Scientist: The target is a DUF1508 domain-containing protein from Alphaproteobacteria: MKRETANRLCPRLGGMLEVIIERWTNPDGSTDYMWSVWQSGNRIQMSGTYPTSDAAEADAFEFCTETLNGTPDRVSRL

The starting antibody Fv, numbered sequentially along its heavy (HC) and light (LC) chains, is: VH: EVQLQESGTELVKPGASVKISCKASGYTFNTNATHWVKQRPEQGLEWIGYINTNNGNTKYNEKFKVKATLTADQSSSTAYMQLNSLTSEDSAVYFCKRYVYQPGLKDYWGQGTTLTVSS VL: DIELTQSPSSLSASLGGKVTITCKASQDISYYLGWYQHKPGKGPRLLIHYKGILLPGIPSRFRGSGSGRDYSFSISNLEGGDIATYYCLQKRGGYTFGGGTKLEIK

The predicted pose of the binder on its target:
């Protein structure tokens, strides 16, 4: 992530926005979900954990909207 | 750690305008929006809107779209809220807040700015 | 606009007891609801994030649950420090606080 090259003076970062939602299985059998936001192959942000993929996706979209002036072009689940 | 410092208490006359500031300091990613919340003792909390201090992106609660104007100064990490055409209904405590998604899911609030509108 | 109806508007309970507060949304908000504690003279404090996630440092006697339009928040083993006003907040469409619940402990 390059803050001085993130083009802070523009309303939206260029390139494709992608949200990746990862599922992690804990030793007790429960699952955690995390999101990360990527632009042009570079990770812009990653999250803490969520109990569902829907909660993770909701925060990822909010981050993209309020911070990047956009919505994800793609959402992938791993 | 993020700290949000608001401007001080204001006493103003009806019909005037006021501009409240919220300065962020400490560890921050400049990618977070600053939200504004109105608190009146008997009315509870109301969301006013947000502004991203880096790019100026805004969103308003429709109830406040005419009353409030949100601006920001990116270089000082300061958000501003101007309230226009003040009436007694605008007397309240106004909070700024930021939610940080990484790491730890942190919710930071300013100390509040008390606005009193009286003749 | 999405409305939140928070009930009850006030509660009185005993130390060590349990209280439950509800929020009903005017439409499906798909877990996009959090819970705040607000004490006089302090800024609000987020206790529970979407889908019942406790924020760091929040004890497990605080609990959030629900889905669709219907959400609940409970505090078990009530302590004097729990005297506050509690709010739900939805983020599904815009941002809306519930009307609040004033908790007294006697």
């Amino acid at each position: 992530m390059k803050r001085e090259t993130a083009n802070r003076l523009c309303p939206r970062l260029g390139g494709m926005l992608e949200v990746i939602i990862e599922r992690w299985t804990n030793p007790d059998g429960s699952t955690d979900y995390m999101w990360s936001v990527w632009q042009s192959g570079n990770r812009i942000q990653m999250s803490g954990t969520y109990p569902t993929s829907d909660a993770a996706e909701a925060d990822a979209f909010e981050f993209c909207t309020e911070t990047l002036n956009g919505t994800p072009d793609r959402v992938s689940r791993l | 750690e993020v700290q949000l410092q608001e401007s001080g208490t204001e006493l103003v006359k009806p019909g005037a305008s006021v501009k409240i500031s919220c300065k962020a300091s400490g560890y921050t990613f400049n990618t977070n929006a600053t939200h504004w919340v109105k608190q009146r003792p008997e009315q509870g909390l109301e969301w006013i809107g947000y502004i991203n201090t880096n790019n100026g992106n805004t969103k308003y609660n429709e109830k406040f779209k005419v009353k409030a104007t949100l601006t920001a100064d990116q270089s000082s990490s300061t958000a501003y809220m101007q309230l226009n055409s003040l009436t007694s209904e605008d007397s309240a405590v106004y909070f700024c807040k930021r939610y940080v998604y990484q790491p730890g899911l942190k919710d930071y609030w300013g100390q509040g700015t008390t606005l009193t509108v009286s003749s | 606009d999405i409305e939140l109806t928070q009930s009850p508007s006030s509660l009185s309970a005993s130390l060590g007891g349990k209280v439950t507060i509800t929020c009903k949304a005017s439409q499906d908000i798909s877990y996009y609801l959090g819970w705040y504690q607000h004490k006089p003279g302090k800024g609000p404090r987020l206790l529970i994030h979407y889908k019942g996630i406790l924020l760091p440092g929040i004890p497990s006697r605080f609990r959030g649950s629900g889905s669709g339009r219907d959400y609940s928040f409970s505090i078990s083993n009530l302590e004097g420090g729990d005297i506050a006003t509690y709010y739900c907040l939805q983020k599904r469409g815009g941002y809306t606080f519930g009307g609040g619940t004033k908790l007294e402990i006697k």

Colleague: All structures and binding outcomes here are computed, and none has been measured.

Scientist: In the first trial, do HC tyrosine 50 to tryptophan and tyrosine 99 to alanine help or hurt?

Colleague: They are predicted to hurt. HC Tyr50 originally rests against target Glu66, while HC Tyr99 only grazes target Asp59. The variant has no reliable pose, so its contacts are unknown.

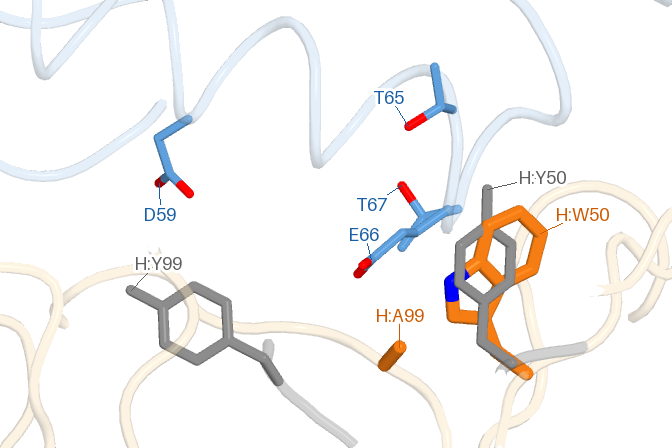
HC tyrosine 50 to tryptophan and tyrosine 99 to alanine near target Asp59 and Glu66, with old side chains gray, new ones orange and target residues blue. Each close-up shows one of several predicted models, with close polar atoms joined by dashes; the description keeps to bonds found in a majority of the models.

Scientist: Which way does affinity move with HC threonine 31 to isoleucine, asparagine 52 to glycine and asparagine 57 to isoleucine, plus LC lysine 91 to leucine?

Colleague: Downward, by prediction, with the pose uncertain. Leucine cannot replace LC Lys91's salt bridge to target Glu62, though the swap at HC Thr31, against target Phe63, could also matter.

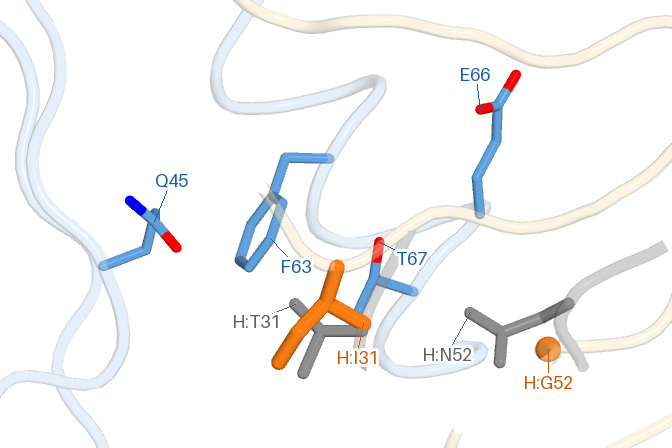
HC threonine 31 to isoleucine and asparagine 52 to glycine near target Phe63, Glu66 and Thr67.

Scientist: Should HC threonine 31 to isoleucine, tyrosine 50 to aspartate, asparagine 55 to lysine and asparagine 57 to phenylalanine bind worse than the running best?

Colleague: Yes, worse is expected. No clear pose emerges, but aspartate would put a negative charge by target Glu66, and HC Asn55's hydrogen bond to the target's Thr67 backbone may go.

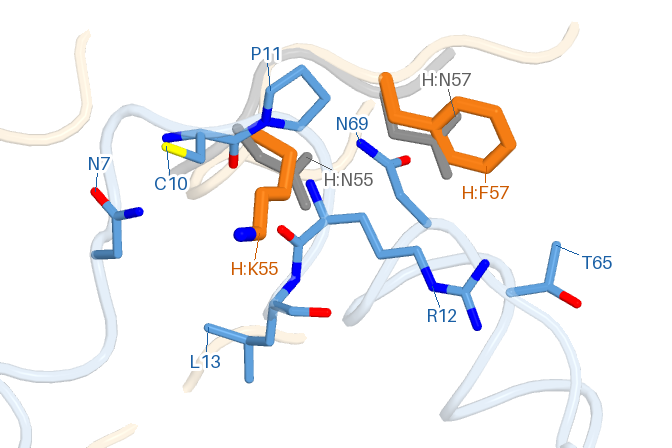
HC asparagine 57 to phenylalanine and asparagine 55 to lysine, overlaid on the earlier pose near target Thr65 and Asn69.

Scientist: How would HC tyrosine 99 to arginine, glutamine 102 to serine and lysine 106 to asparagine, plus LC isoleucine 53 to valine, fare?

Colleague: Likely better, so this becomes the running best. HC Arg99 forms salt bridges with target Asp59 and Glu62, plausibly suiting that acidic helix better than tyrosine. LC Val53 gains contact with target Thr52 and Ala55. As the pose shifts, HC Tyr101 bonds backbone to backbone with target Gly48, and HC Leu105 meets target Tyr50 and Pro51. No single swap can take the credit.

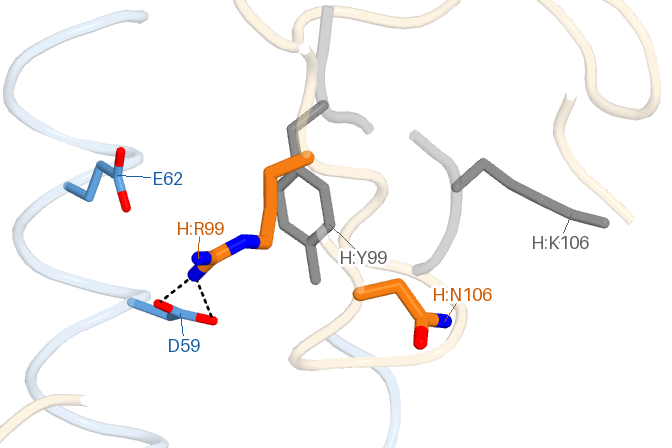
HC tyrosine 99 to arginine and lysine 106 to asparagine, with target Asp59 and Glu62.

Scientist: Do HC alanine 33 to tryptophan and tyrosine 101 to isoleucine, with LC arginine 92 to glycine and tyrosine 95 to leucine, strengthen the hold?

Colleague: No, predicted binding gets far weaker, without a dependable pose. The swaps remove HC Tyr101's ring from target Trp35, Asp59 and Phe63, and LC Tyr95's hydrogen bonds to target Glu62 and Glu66. Tryptophan may also crowd Glu66.

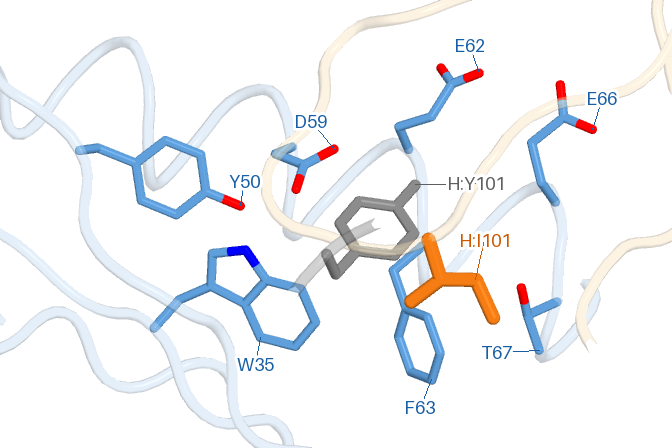
HC tyrosine 101 to isoleucine near target Trp35, Asp59 and Phe63.

Scientist: Are HC tyrosine 101 to lysine and serine 102 to aspartate, with LC lysine 91 to threonine and tyrosine 95 to valine, likely to strengthen binding?

Colleague: No, they probably weaken it greatly. The pose is unresolved, but the same tyrosines are gone, along with the LC charge that pairs with target Glu62.

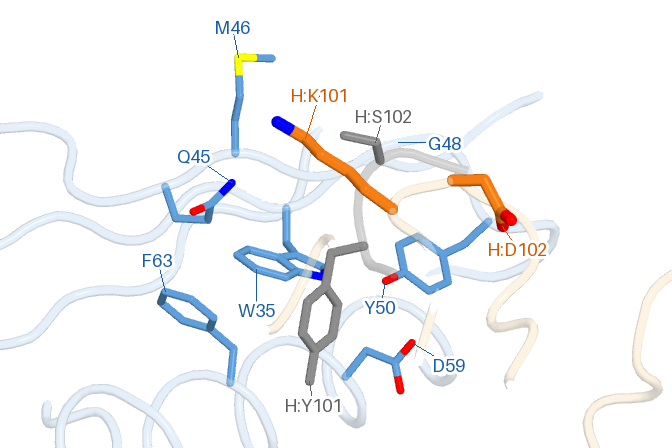
HC tyrosine 101 to lysine and serine 102 to aspartate, overlaid on the earlier pose near target Trp35, Gly48 and Phe63.

Scientist: Do HC tyrosine 101 to histidine and glycine 104 to serine, with LC lysine 91 to arginine, help or hurt?

Colleague: They are expected to hurt. LC Arg91 keeps the salt bridge and HC His101 hydrogen-bonds to target Asp59, but the shifted pose loses position 101's contacts with target Trp35, Phe63 and Gly48. Histidine may be too small and polar there.

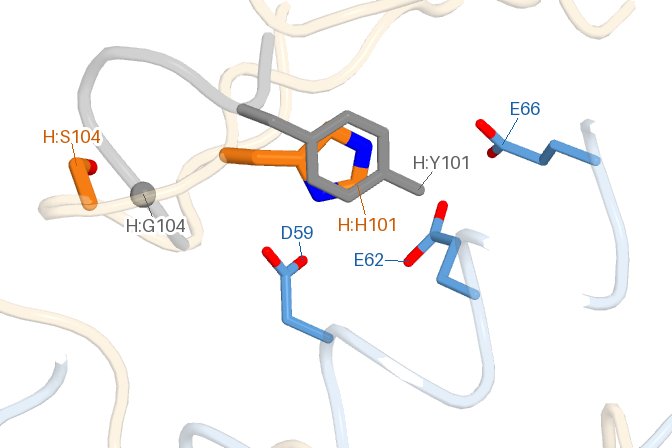
HC tyrosine 101 to histidine and glycine 104 to serine near target Asp59 and Glu62, with the old binder overlaid on the new pose.

Scientist: Where does affinity go with HC arginine 99 to threonine and LC tyrosine 32 to proline?

Colleague: Predicted affinity falls, and the placement is unclear. Threonine cannot make arginine's salt bridges, and proline removes a ring lying against target Ala58 and Phe61. Either could be responsible.

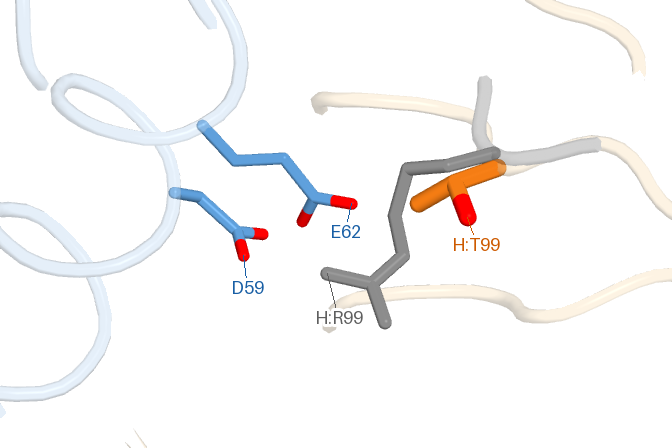
HC arginine 99 to threonine, overlaid on the earlier pose near target Asp59 and Glu62.

Scientist: Should HC tyrosine 50 to serine with LC lysine 51 to arginine bind worse?

Colleague: Yes, that is the prediction, with no trustworthy pose. Arginine could preserve LC Lys51's salt bridge to target Asp54, so I suspect the lost ring against target Glu66.

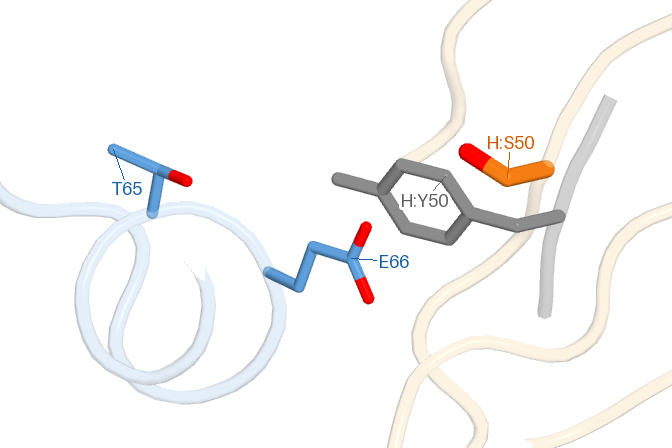
HC tyrosine 50 to serine near target Thr65 and Glu66.

Scientist: How would HC tyrosine 101 to lysine, serine 102 to threonine and glycine 104 to tyrosine compare with the running best?

Colleague: Likely worse. The pose moves, and HC Tyr104 takes over from HC Leu105 against target Pro51. HC Lys101 finds no lasting contact, suggesting that positive charge cannot substitute for the ring.

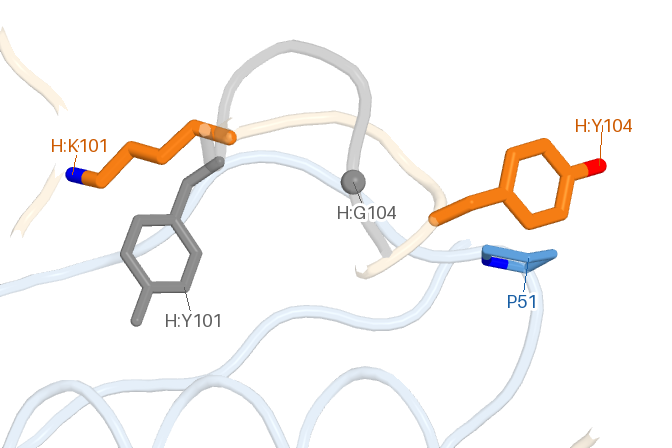
HC tyrosine 101 to lysine and glycine 104 to tyrosine, with target Pro51 and the old binder overlaid on the new pose.

Scientist: Do LC glycine 94 to proline and tyrosine 95 to arginine tighten the grip?

Colleague: No, modelled binding weakens, and the pose is doubtful. Arginine might seem suited to LC Tyr95's partners, target Glu62 and Glu66, but it may fit poorly, or proline may distort the loop.

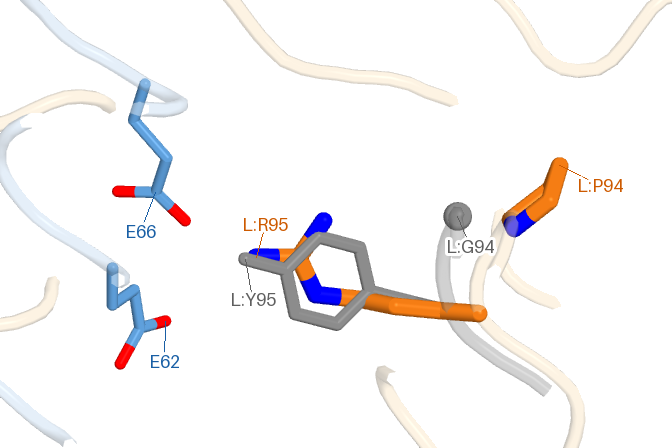
LC tyrosine 95 to arginine and glycine 94 to proline, overlaid on the earlier pose near target Glu62 and Glu66.

Scientist: Are HC tyrosine 101 to glutamate and leucine 105 to phenylalanine likely to strengthen binding?

Colleague: No, they probably weaken it sharply. No convincing pose appears, but glutamate would trade aromatic packing for a like charge near target Asp59, and phenylalanine may crowd target Tyr50 and Pro51.

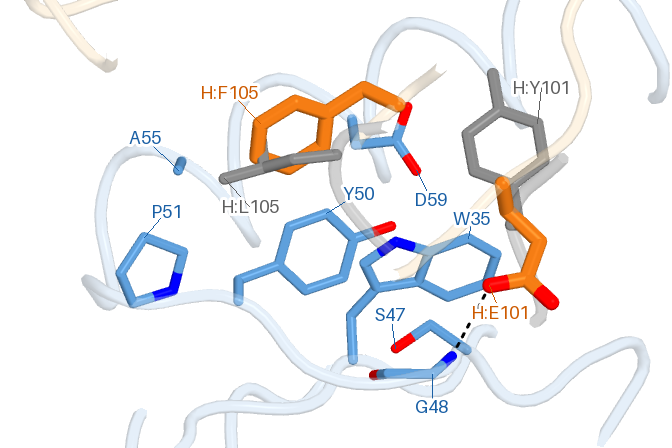
HC tyrosine 101 to glutamate and leucine 105 to phenylalanine near target Trp35, Tyr50, Pro51 and Asp59.

Scientist: Do HC threonine 31 to alanine and asparagine 55 to phenylalanine help or hurt?

Colleague: Neither, by prediction, so the running best stays. Both positions lose hydrogen bonds to target Thr67, and HC Phe55 leans on it instead. Those bonds seem replaceable.

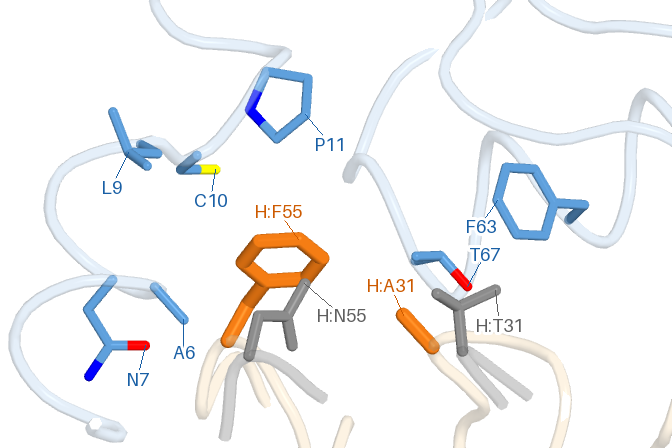
HC asparagine 55 to phenylalanine and threonine 31 to alanine near target Phe63 and Thr67.

Scientist: Which way does affinity move with HC asparagine 32 to proline and LC tyrosine 31 to isoleucine?

Colleague: Upward, as modelled, giving a new running best. Neither old residue has a steady contact, whereas LC Ile31 sits against target Asp54 and HC Pro32 brushes target Thr67. The pose shifts: HC Asn52 bonds to the target's Glu66 and Thr67 backbone, replacing earlier bonds to Thr67, and HC Tyr101 bonds to target Glu62. The gain may come from this reseating.

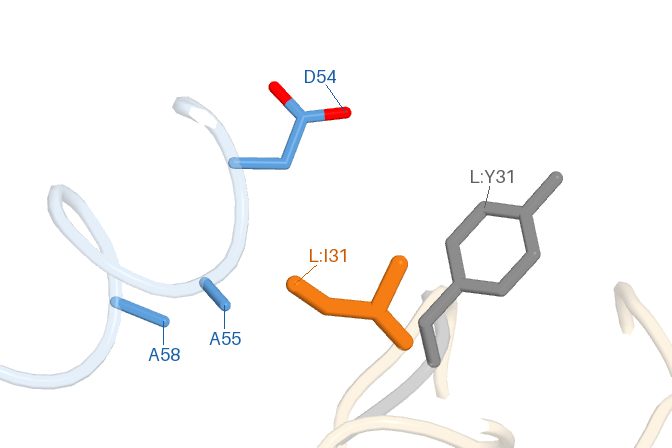
LC tyrosine 31 to isoleucine near target Asp54, Ala55 and Ala58, with the old binder overlaid on the new pose.

Scientist: Should HC phenylalanine 29 to asparagine, tyrosine 50 to asparagine and tyrosine 101 to glutamate, plus LC tyrosine 50 to glutamate, bind worse?

Colleague: Yes, far worse is expected. In the altered pose, HC Glu101 holds nothing steadily. LC Tyr50's contacts with target Ala55, Ala58 and Asp59 give way to a glutamate near target Glu62, probably repelling it. HC Asn50's new bond to target Asn69 apparently cannot compensate.

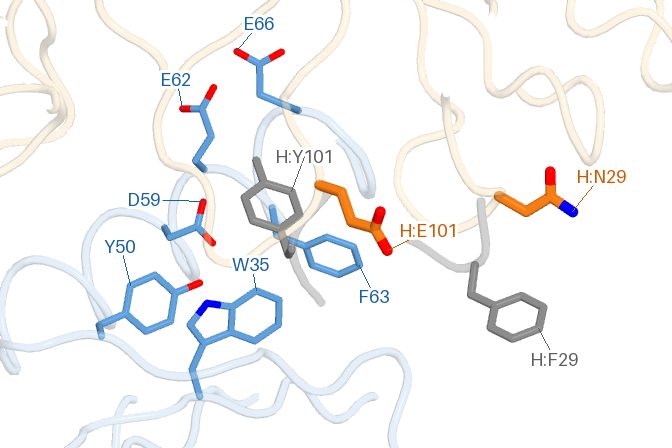
HC tyrosine 101 to glutamate and phenylalanine 29 to asparagine, with target Trp35, Asp59, Glu62 and Phe63.

Scientist: How would HC asparagine 55 to threonine, proline 103 to glycine and aspartate 107 to glutamate fare?

Colleague: Likely better, and the swaps are kept. Their own contacts don't explain it, since only HC Gly103 even skims the target, at Gly48. Glycine may let the loop relax: HC Ser102 gains a backbone bond to target Gly48, and HC Tyr101's hydrogen bond moves from target Glu62 to Glu66, which LC Tyr95 releases.

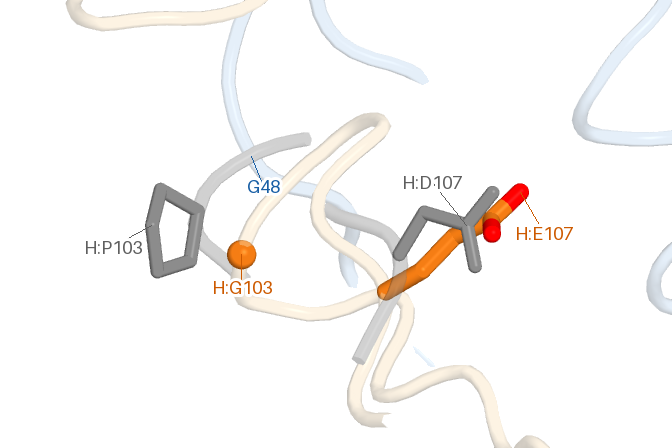
HC proline 103 to glycine and aspartate 107 to glutamate, with target Gly48.

Scientist: Which design is best overall?

Colleague: That last one, predicted to bind far better than the start, with moderate confidence in its interface: VH: EVQLQESGTELVKPGASVKISCKASGYTFNTPATHWVKQRPEQGLEWIGYINTNTGNTKYNEKFKVKATLTADQSSSTAYMQLNSLTSEDSAVYFCKRRVYSGGLNEYWGQGTTLTVSS VL: DIELTQSPSSLSASLGGKVTITCKASQDISIYLGWYQHKPGKGPRLLIHYKGVLLPGIPSRFRGSGSGRDYSFSISNLEGGDIATYYCLQKRGGYTFGGGTKLEIK

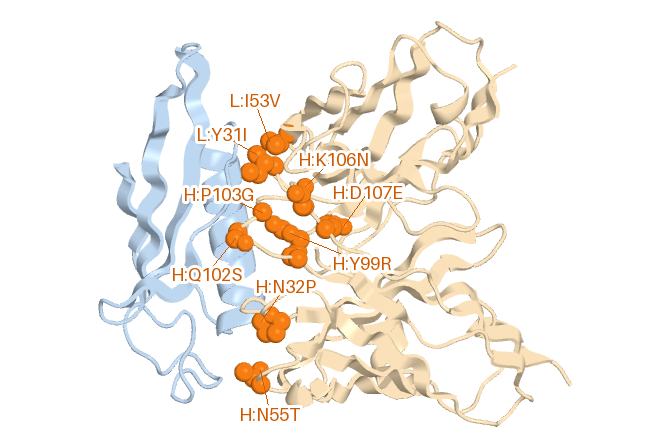
The final complex, with the target pale blue, the binder pale orange and side chains that differ from the start as orange spheres.

Scientist: So what does this target want?

Colleague: The predictions favor positive charges at HC 99, facing target Asp59 and Glu62, and at LC 91, facing Glu62. They favor tyrosines that pack and hydrogen-bond: HC Tyr101 across target Trp35, Asp59, Glu62 and Phe63, and LC Tyr50 along the acidic helix. HC Tyr50 and little Ala33 cover target Glu66, while HC His35 and Asn52 bond to it.

At the edges, they favor modest nonpolar side chains at LC 31, LC 53 and HC 105, and an HC loop whose backbone pairs with target Gly48. They disfavor acidic residues facing the helix and replacing HC Tyr101, HC Tyr50 or LC Tyr95. Because the swaps always come in groups, each position's share remains an inference.